Biochemist: A tryptophan sits on a loop at this site on our target, a Rieske domain-containing protein from unclassified Acidobacteriota.

The target sequence: MTSKYNIGPYLRMPGGRVTDKWVRVASLSELPSEGIGHAVKAEGLDIALFRWNDRVYAIEDLCPHLGFPLSEGVMQMGEVICSWHGWHVRLEDGTCRRERERAKVWECEVREGDVFVRI

The starting design, a 69-residue helical minibinder: LLRYQRRFLRASPAEKEHLAEKMRIHVRRDGWELTPEFEEALRVLLRIETFEDVEEFRRMTGEWYRRQQ

Predicted complex (target, then binder):
């Protein structure tokens, strides 16, 4: 659900709209243990990948507070806790506890041992 | 050491300059003002040498943010 947020400009071209596309961003074997973030770059975007509950989540590798990398955060209960000021950011939808700011999240799938993100 | 403490204490001068510029970009994208208080926090970042410096930087940026609210 949360990975469908903020479809990029490629999906807004009038008359010749480009749908968002799935981009391979990593091999599943490259991802660390559950709960540990993995930073990747794809299509000019900084993305943090997390394994949790047999899923892979893709969230902007930029804390909505002041931009500290979320890939360096500590994961608890489906949230990443930014290492700097302790913001709790939900992996499912990017929402932050008690704050209006939200991290961008992308739809993410594992296909044949590779991680794909719908950018 | 906590991860942010290690990161800031180990950052080279070039890495600190890069981080400062990324923080300015982030602040501008969110429509927040690069106030003198924010720029002072970035000067503290660039001069970090001790744990106390890191904690001052953390405190200054947190307080600056709350004032934007």
């Amino acid at each position: 659900m949360t990975s469908k947020y903020n479809i990029g400009p490629y999906l807004r071209m009038p008359g010749g709209r480009v749908t968002d596309k799935w981009v391979r961003v990593a091999s599943l074997s490259e991802l660390p243990s559950e709960g540990i973030g993995h930073a990747v770059k794809a299509e000019g975007l900084d993305i943090a990948l997390f394994r949790w509950n047999d899923r892979v989540y893709a969230i902007e590798d930029l804390c909505p507070h002041l931009g500290f990398p979320l890939s360096e955060g500590v994961m608890q209960m489906g949230e990443v806790i930014c290492s700097w000021h302790g913001w709790h950011v939900r992996l499912e939808d990017g929402t932050c506890r008690r704050e209006r700011e939200r991290a961008k999240v992308w739809e993410c799938e594992v296909r044949e041992g590779d991680v794909f993100v719908r950018i | 050491l906590l991860r942010y403490q290690r990161r800031f204490l180990r950052a080279s001068p070039a890495e600190k300059e890069h981080l400062a510029e990324k923080m300015r970009i982030h602040v501008r994208r969110d429509g927040w003002e690069l106030t003198p208080e924010f720029e002072e926090a970035l000067r503290v970042l660039l001069r970090i040498e001790t744990f106390e410096d890191v904690e001052e930087f953390r405190r200054m940026t947190g307080e600056w943010y709350r004032r934007q609210q």

How are its variants judged?

Structural biologist: Each is compared with the incumbent, the best design so far. All structures and effects on binding are computed, not measured.

Biochemist: In the binder's first helix, Arg7 lies against target Phe68 and forms a salt bridge with Glu72. What does R7Y do?

Structural biologist: It is expected to enhance affinity, and is kept. The tyrosine covers target Phe68, Pro69 and Glu72, suggesting that a ring on this patch outweighs the salt bridge. Binder His18 and Lys22 also gain contacts.

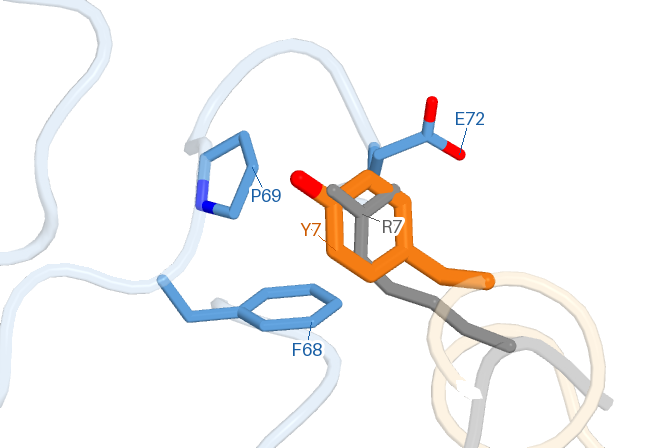
R7Y with target Phe68, Pro69 and Glu72; the old side chain is gray, the new one orange and the target's residues blue. Here and below, any dashes link polar atoms that lie close in one sampled model; a bond that most other predictions lack is treated as absent in the text.

Biochemist: Binder His26, in the second helix, touches target Leu62, Pro64 and Leu66 and hydrogen-bonds to the backbone of Pro64 and His65. And H26M?

Structural biologist: Predicted affinity is higher, so this becomes the incumbent. Methionine gives up the hydrogen bonds but lies along all those residues and Gly67. A flexible, nonpolar chain probably suits this largely hydrophobic loop.

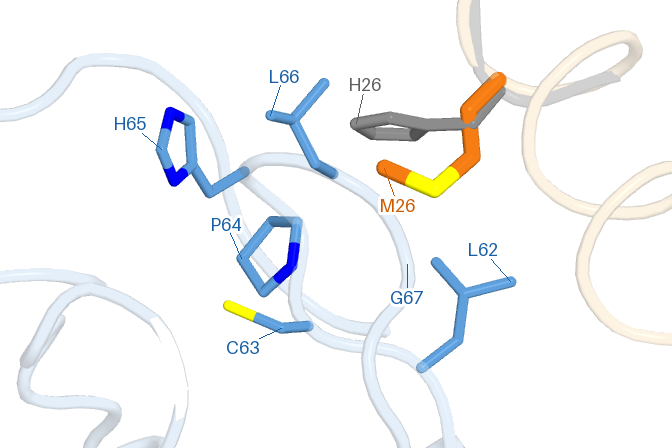
H26M beside the target loop from Leu62 to Gly67.

Biochemist: Thr61, in the binder's fourth helix, rests on the target's tryptophan, Trp84. How does T61Y fare?

Structural biologist: It brings a large predicted loss. No reliable pose emerges; perhaps a space that fits threonine cannot take a ring.

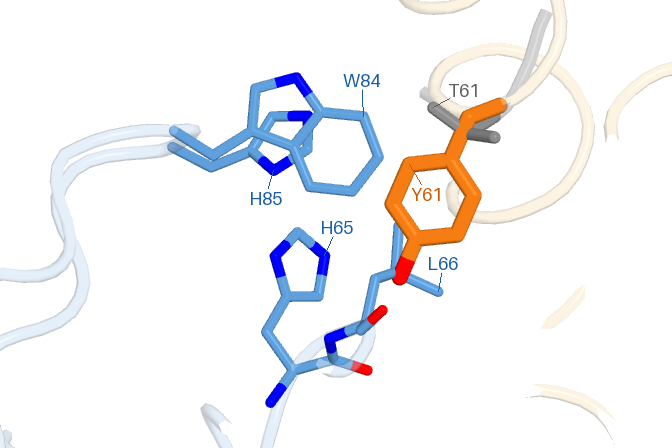
T61Y with target His65, Leu66, Trp84 and His85.

Biochemist: Phe57, a turn away in that helix, also meets target Trp84. What about F57V?

Structural biologist: Predicted affinity is far lower, and the binder's placement becomes uncertain. Valine is probably too short to reach the tryptophan as phenylalanine does.

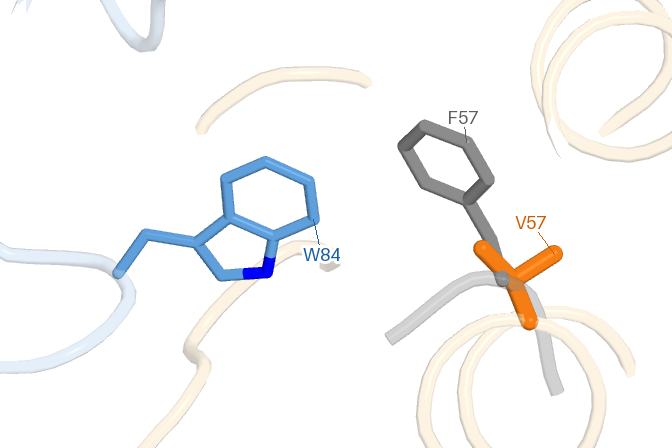
F57V with target Trp84.

Biochemist: Ile25, in the binder's second helix, only grazes target Met13. What follows from I25D?

Structural biologist: It is predicted to destabilize the complex greatly, leaving no dependable pose. So faint a contact doesn't explain that, though aspartate may weaken the helix or be costly to bury.

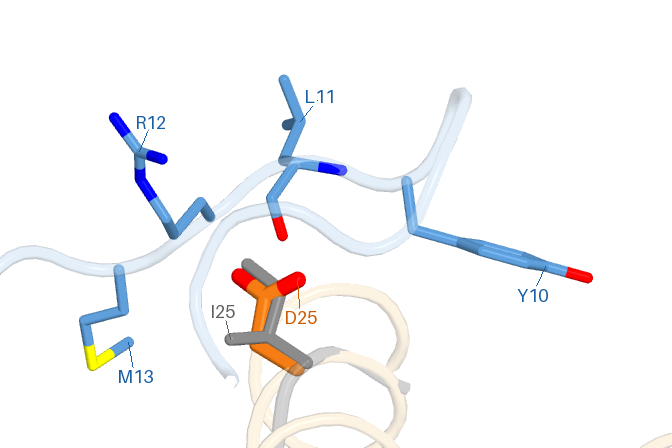
I25D with target Tyr10, Leu11, Arg12 and Met13.

Biochemist: Near the binder's N-terminus, Arg3 leans on target Val74 and Ser83. And R3P?

Structural biologist: That is expected to reduce affinity. Proline retains only the Ser83 contact, presumably for lack of reach, and binder Tyr65 loses touch with target Leu66.

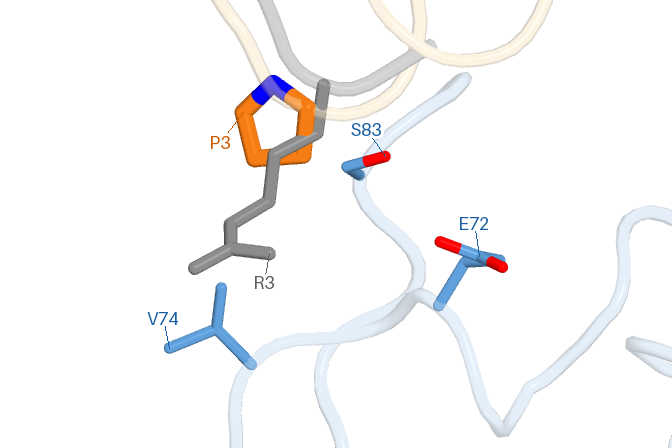
R3P with target Glu72, Val74 and Ser83.

Biochemist: Binder Tyr7 spans target Phe68, Pro69 and Glu72. What happens with Y7N?

Structural biologist: Predicted affinity drops steeply, with no clear docking arrangement. Small, polar asparagine likely cannot cover the patch as tyrosine or even arginine does.

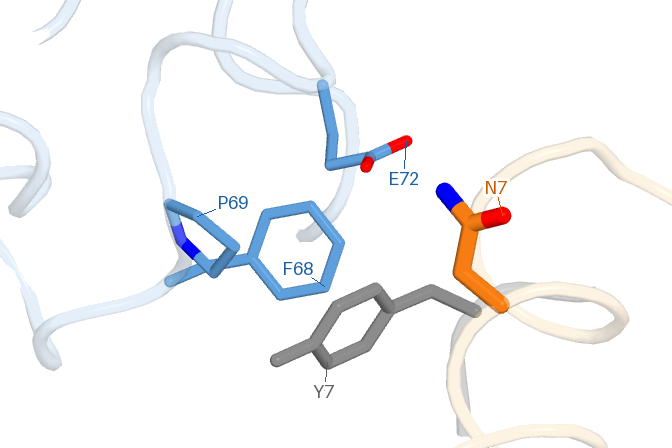
Y7N with target Phe68, Pro69 and Glu72.

Biochemist: Gly62, in the binder's fourth helix, has no consistent partner on the target. What does G62D do?

Structural biologist: It is predicted to stabilize the complex, and is carried forward. The aspartate hydrogen-bonds to target His85, while binder Arg29 picks up target Pro9. The new bond plausibly helps, and replacing glycine may also steady the helix.

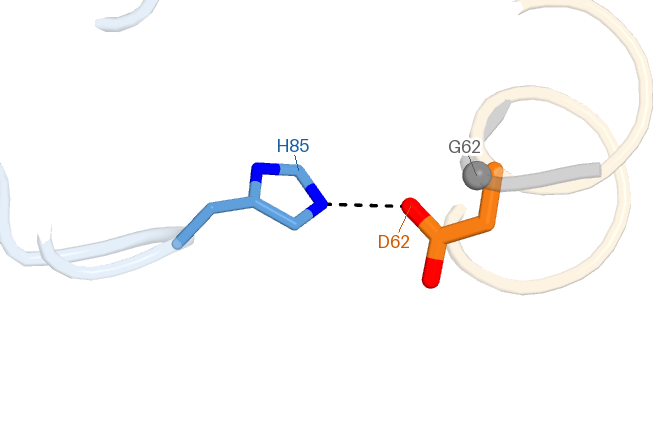
G62D with target His85.

Biochemist: Met23, in the binder's second helix, just brushes target Leu66. How about M23R?

Structural biologist: The predicted loss is large, and the binder cannot be placed with confidence. Arginine probably brings an unpaired charge into the nonpolar area around target Leu66 and Trp84.

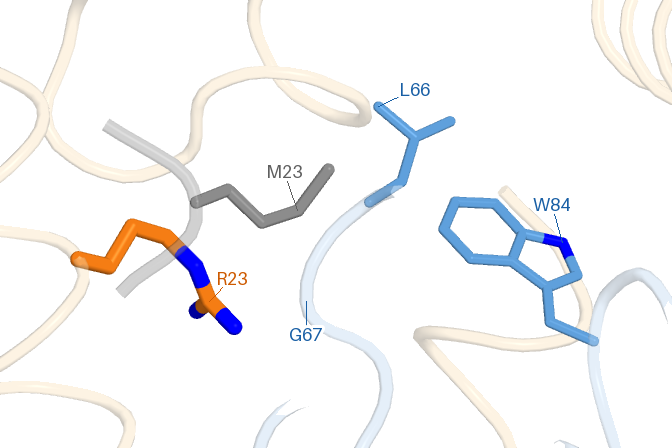
M23R with target Leu66, Gly67 and Trp84.

Biochemist: Further along that helix, Asp30 scarcely reaches target Pro64. What comes of D30K?

Structural biologist: A predicted gain, making this the incumbent. Lysine hydrogen-bonds to the backbone of target Pro64 and His65 and pairs with Glu101, so both length and positive charge seem useful. Binder Lys22 and Ile25 add contacts too.

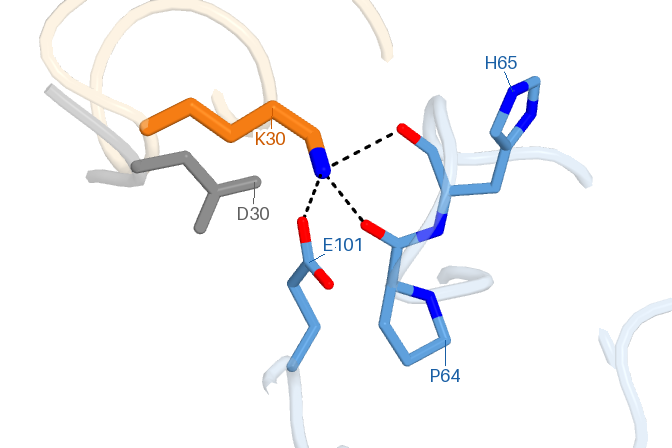
D30K with target Pro64, His65 and Glu101.

Biochemist: Next door, binder Arg29 forms a salt bridge with target Glu60. And R29H?

Structural biologist: Predicted affinity is lower. Histidine instead meets target Tyr10 and Leu11, bonding to the Tyr10 backbone. That apparently fails to repay the lost ion pair, although contacts also shift elsewhere along the helix.

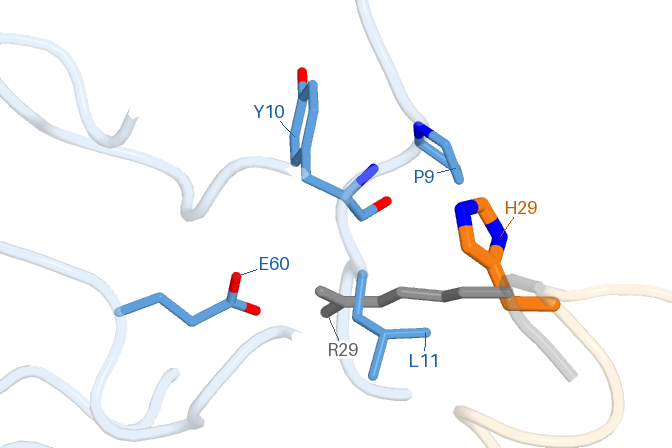
R29H with target Pro9, Tyr10, Leu11 and Glu60.

Biochemist: Binder Lys30 engages target Glu101 and the backbone of Pro64 and His65. How does K30N compare?

Structural biologist: It is predicted to destabilize the complex. Asparagine keeps only the bond to Pro64, which supports the idea that this position benefits from a long, positive side chain.

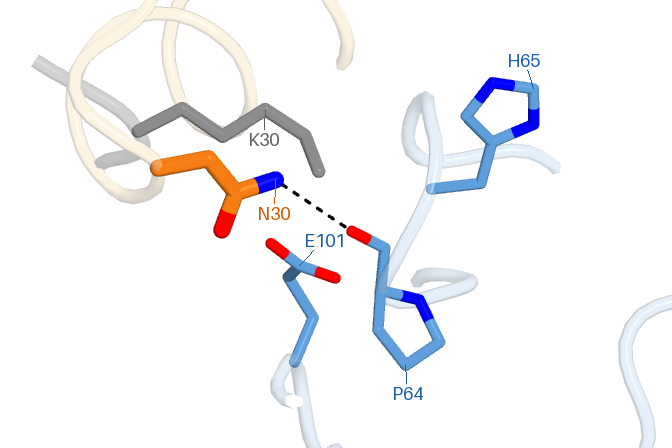
K30N with target Pro64, His65 and Glu101.

Biochemist: Earlier in the binder's second helix, His18 hydrogen-bonds to target Asp46. What about H18K?

Structural biologist: Predicted affinity is about the same, so the incumbent stays. Lysine forms a salt bridge with Asp46 but sits near target Lys41, and attraction and repulsion may cancel.

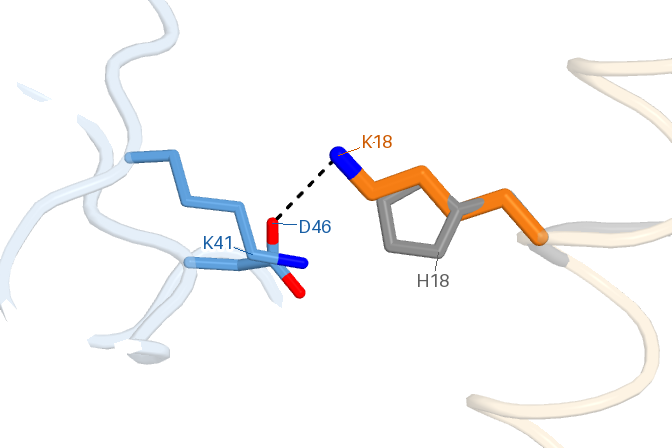
H18K with target Lys41 and Asp46.

Biochemist: Binder Lys22 touches target Asp46, Leu62 and Gly67, and holds Asp61 by a salt bridge and a backbone hydrogen bond. What does K22N do?

Structural biologist: It makes little predicted difference and is not kept. Asparagine stays against target Leu62 and hydrogen-bonds to Asp46, possibly compensating for the lost links to Asp61.

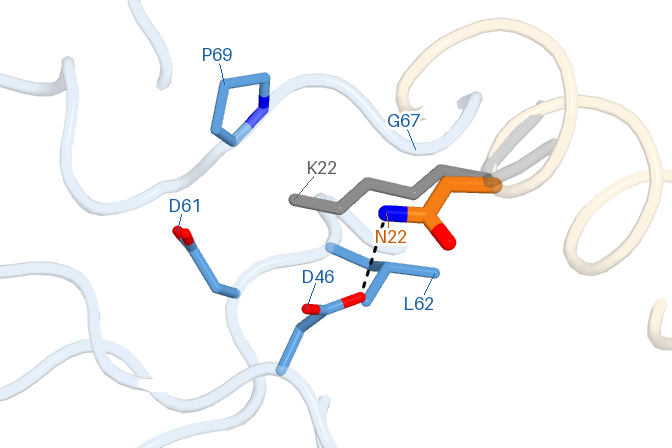
K22N with target Asp46, Asp61, Leu62 and Gly67.

Biochemist: In the binder's fourth helix, Tyr65 lies over target His65 and Leu66. And Y65R?

Structural biologist: The change is expected to reduce affinity. Arginine touches and hydrogen-bonds to target His65 but leaves Leu66, suggesting that the ring's nonpolar coverage is worth more.

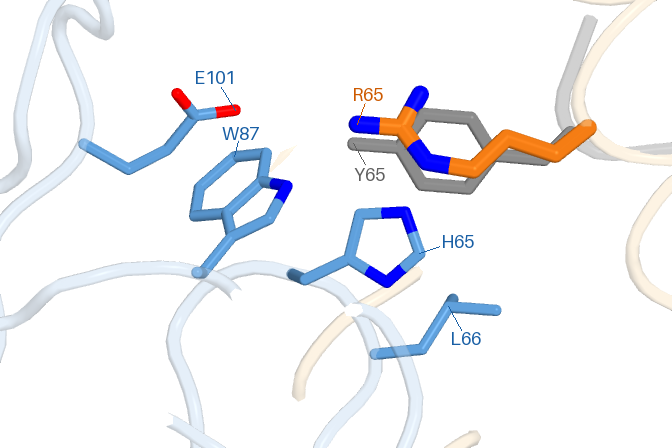
Y65R with target His65, Leu66, Trp87 and Glu101.

Biochemist: Back to binder Tyr7, on target Phe68, Pro69 and Glu72. How does Y7W fare?

Structural biologist: Expected affinity is essentially unchanged, and tyrosine stays. Tryptophan contacts Phe68 and Glu72, though not Pro69. Either large ring seems to cover enough of the patch.

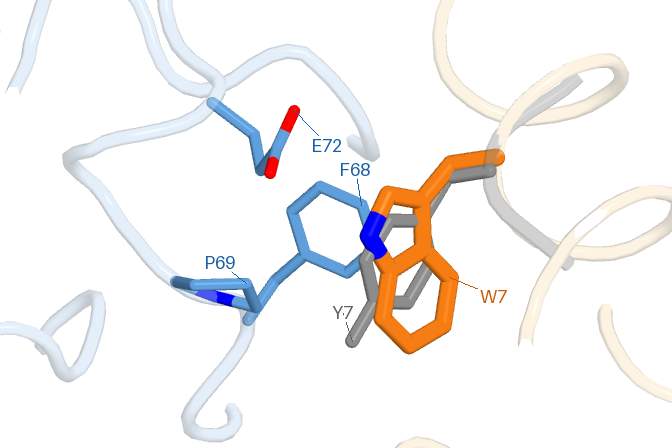
Y7W with target Phe68, Pro69 and Glu72.

Biochemist: Binder Met26 sits among target Leu62, Pro64 and Leu66. What happens with M26Y?

Structural biologist: Predicted affinity is much lower. Tyrosine keeps those partners and bonds to the backbone of target Pro64 and His65, as histidine does, so its own contacts don't explain the result. A rigid ring may displace the helix, since binder Lys22 changes partners and binder Met23 parts from target Leu66.

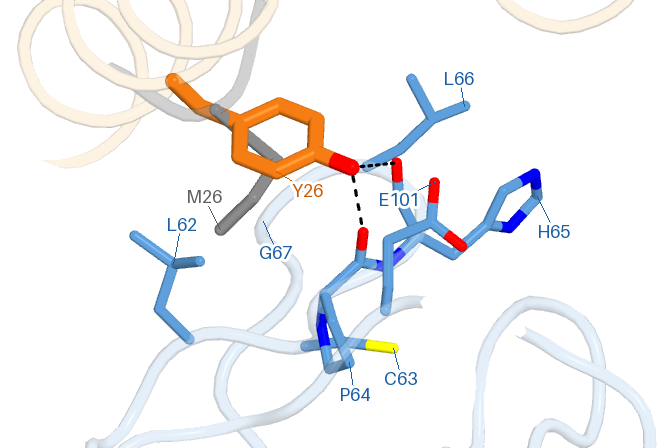
M26Y with target Leu62, Pro64, His65 and Leu66.

Biochemist: Arg58, in the binder's fourth helix, hydrogen-bonds to the backbone of target Trp84. And R58T?

Structural biologist: The prediction is roughly neutral, and the incumbent stands. Threonine also hydrogen-bonds to Trp84, so arginine's length and charge appear dispensable.

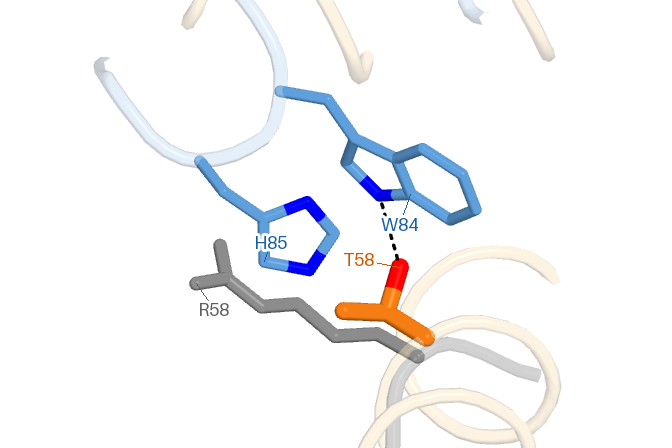
R58T with target Trp84 and His85.

Biochemist: Which design is best overall?

Structural biologist: The one carrying R7Y+H26M+D30K+G62D. Its predicted affinity is far higher than the starting design's, and its interface is modelled with confidence.

Its sequence: LLRYQRYFLRASPAEKEHLAEKMRIMVRRKGWELTPEFEEALRVLLRIETFEDVEEFRRMTDEWYRRQQ

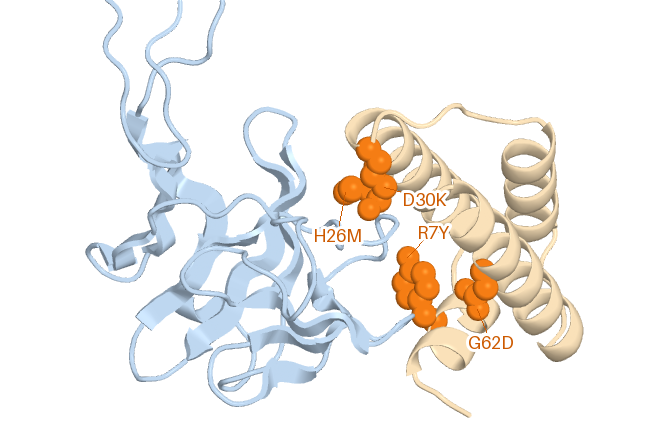
The whole final complex, with the target pale blue, the binder pale orange and the side chains that differ from the start as orange spheres.

Biochemist: So what does this target want from a binder?

Structural biologist: The predictions favor closely fitted nonpolar contact with its loops. That means a large aromatic at binder position 7 against target Phe68, flexible methionine at 26 among target Leu62, Pro64 and Leu66, and tyrosine at 65 over target His65 and Leu66. Around target Trp84, they favor keeping binder Met23, Phe57 and the compact Thr61.

They also favor well-placed charges: binder Lys30 by target Glu101, binder Arg29 by target Glu60, and binder Asp62 by target His85. Binder positions 18, 22 and 58 tolerate the polar alternatives tried. The predictions argue against tyrosine at binder positions 26 or 61, short side chains at 7, 30 or 57, proline at 3, and burdening the second helix with arginine at 23 or aspartate at 25.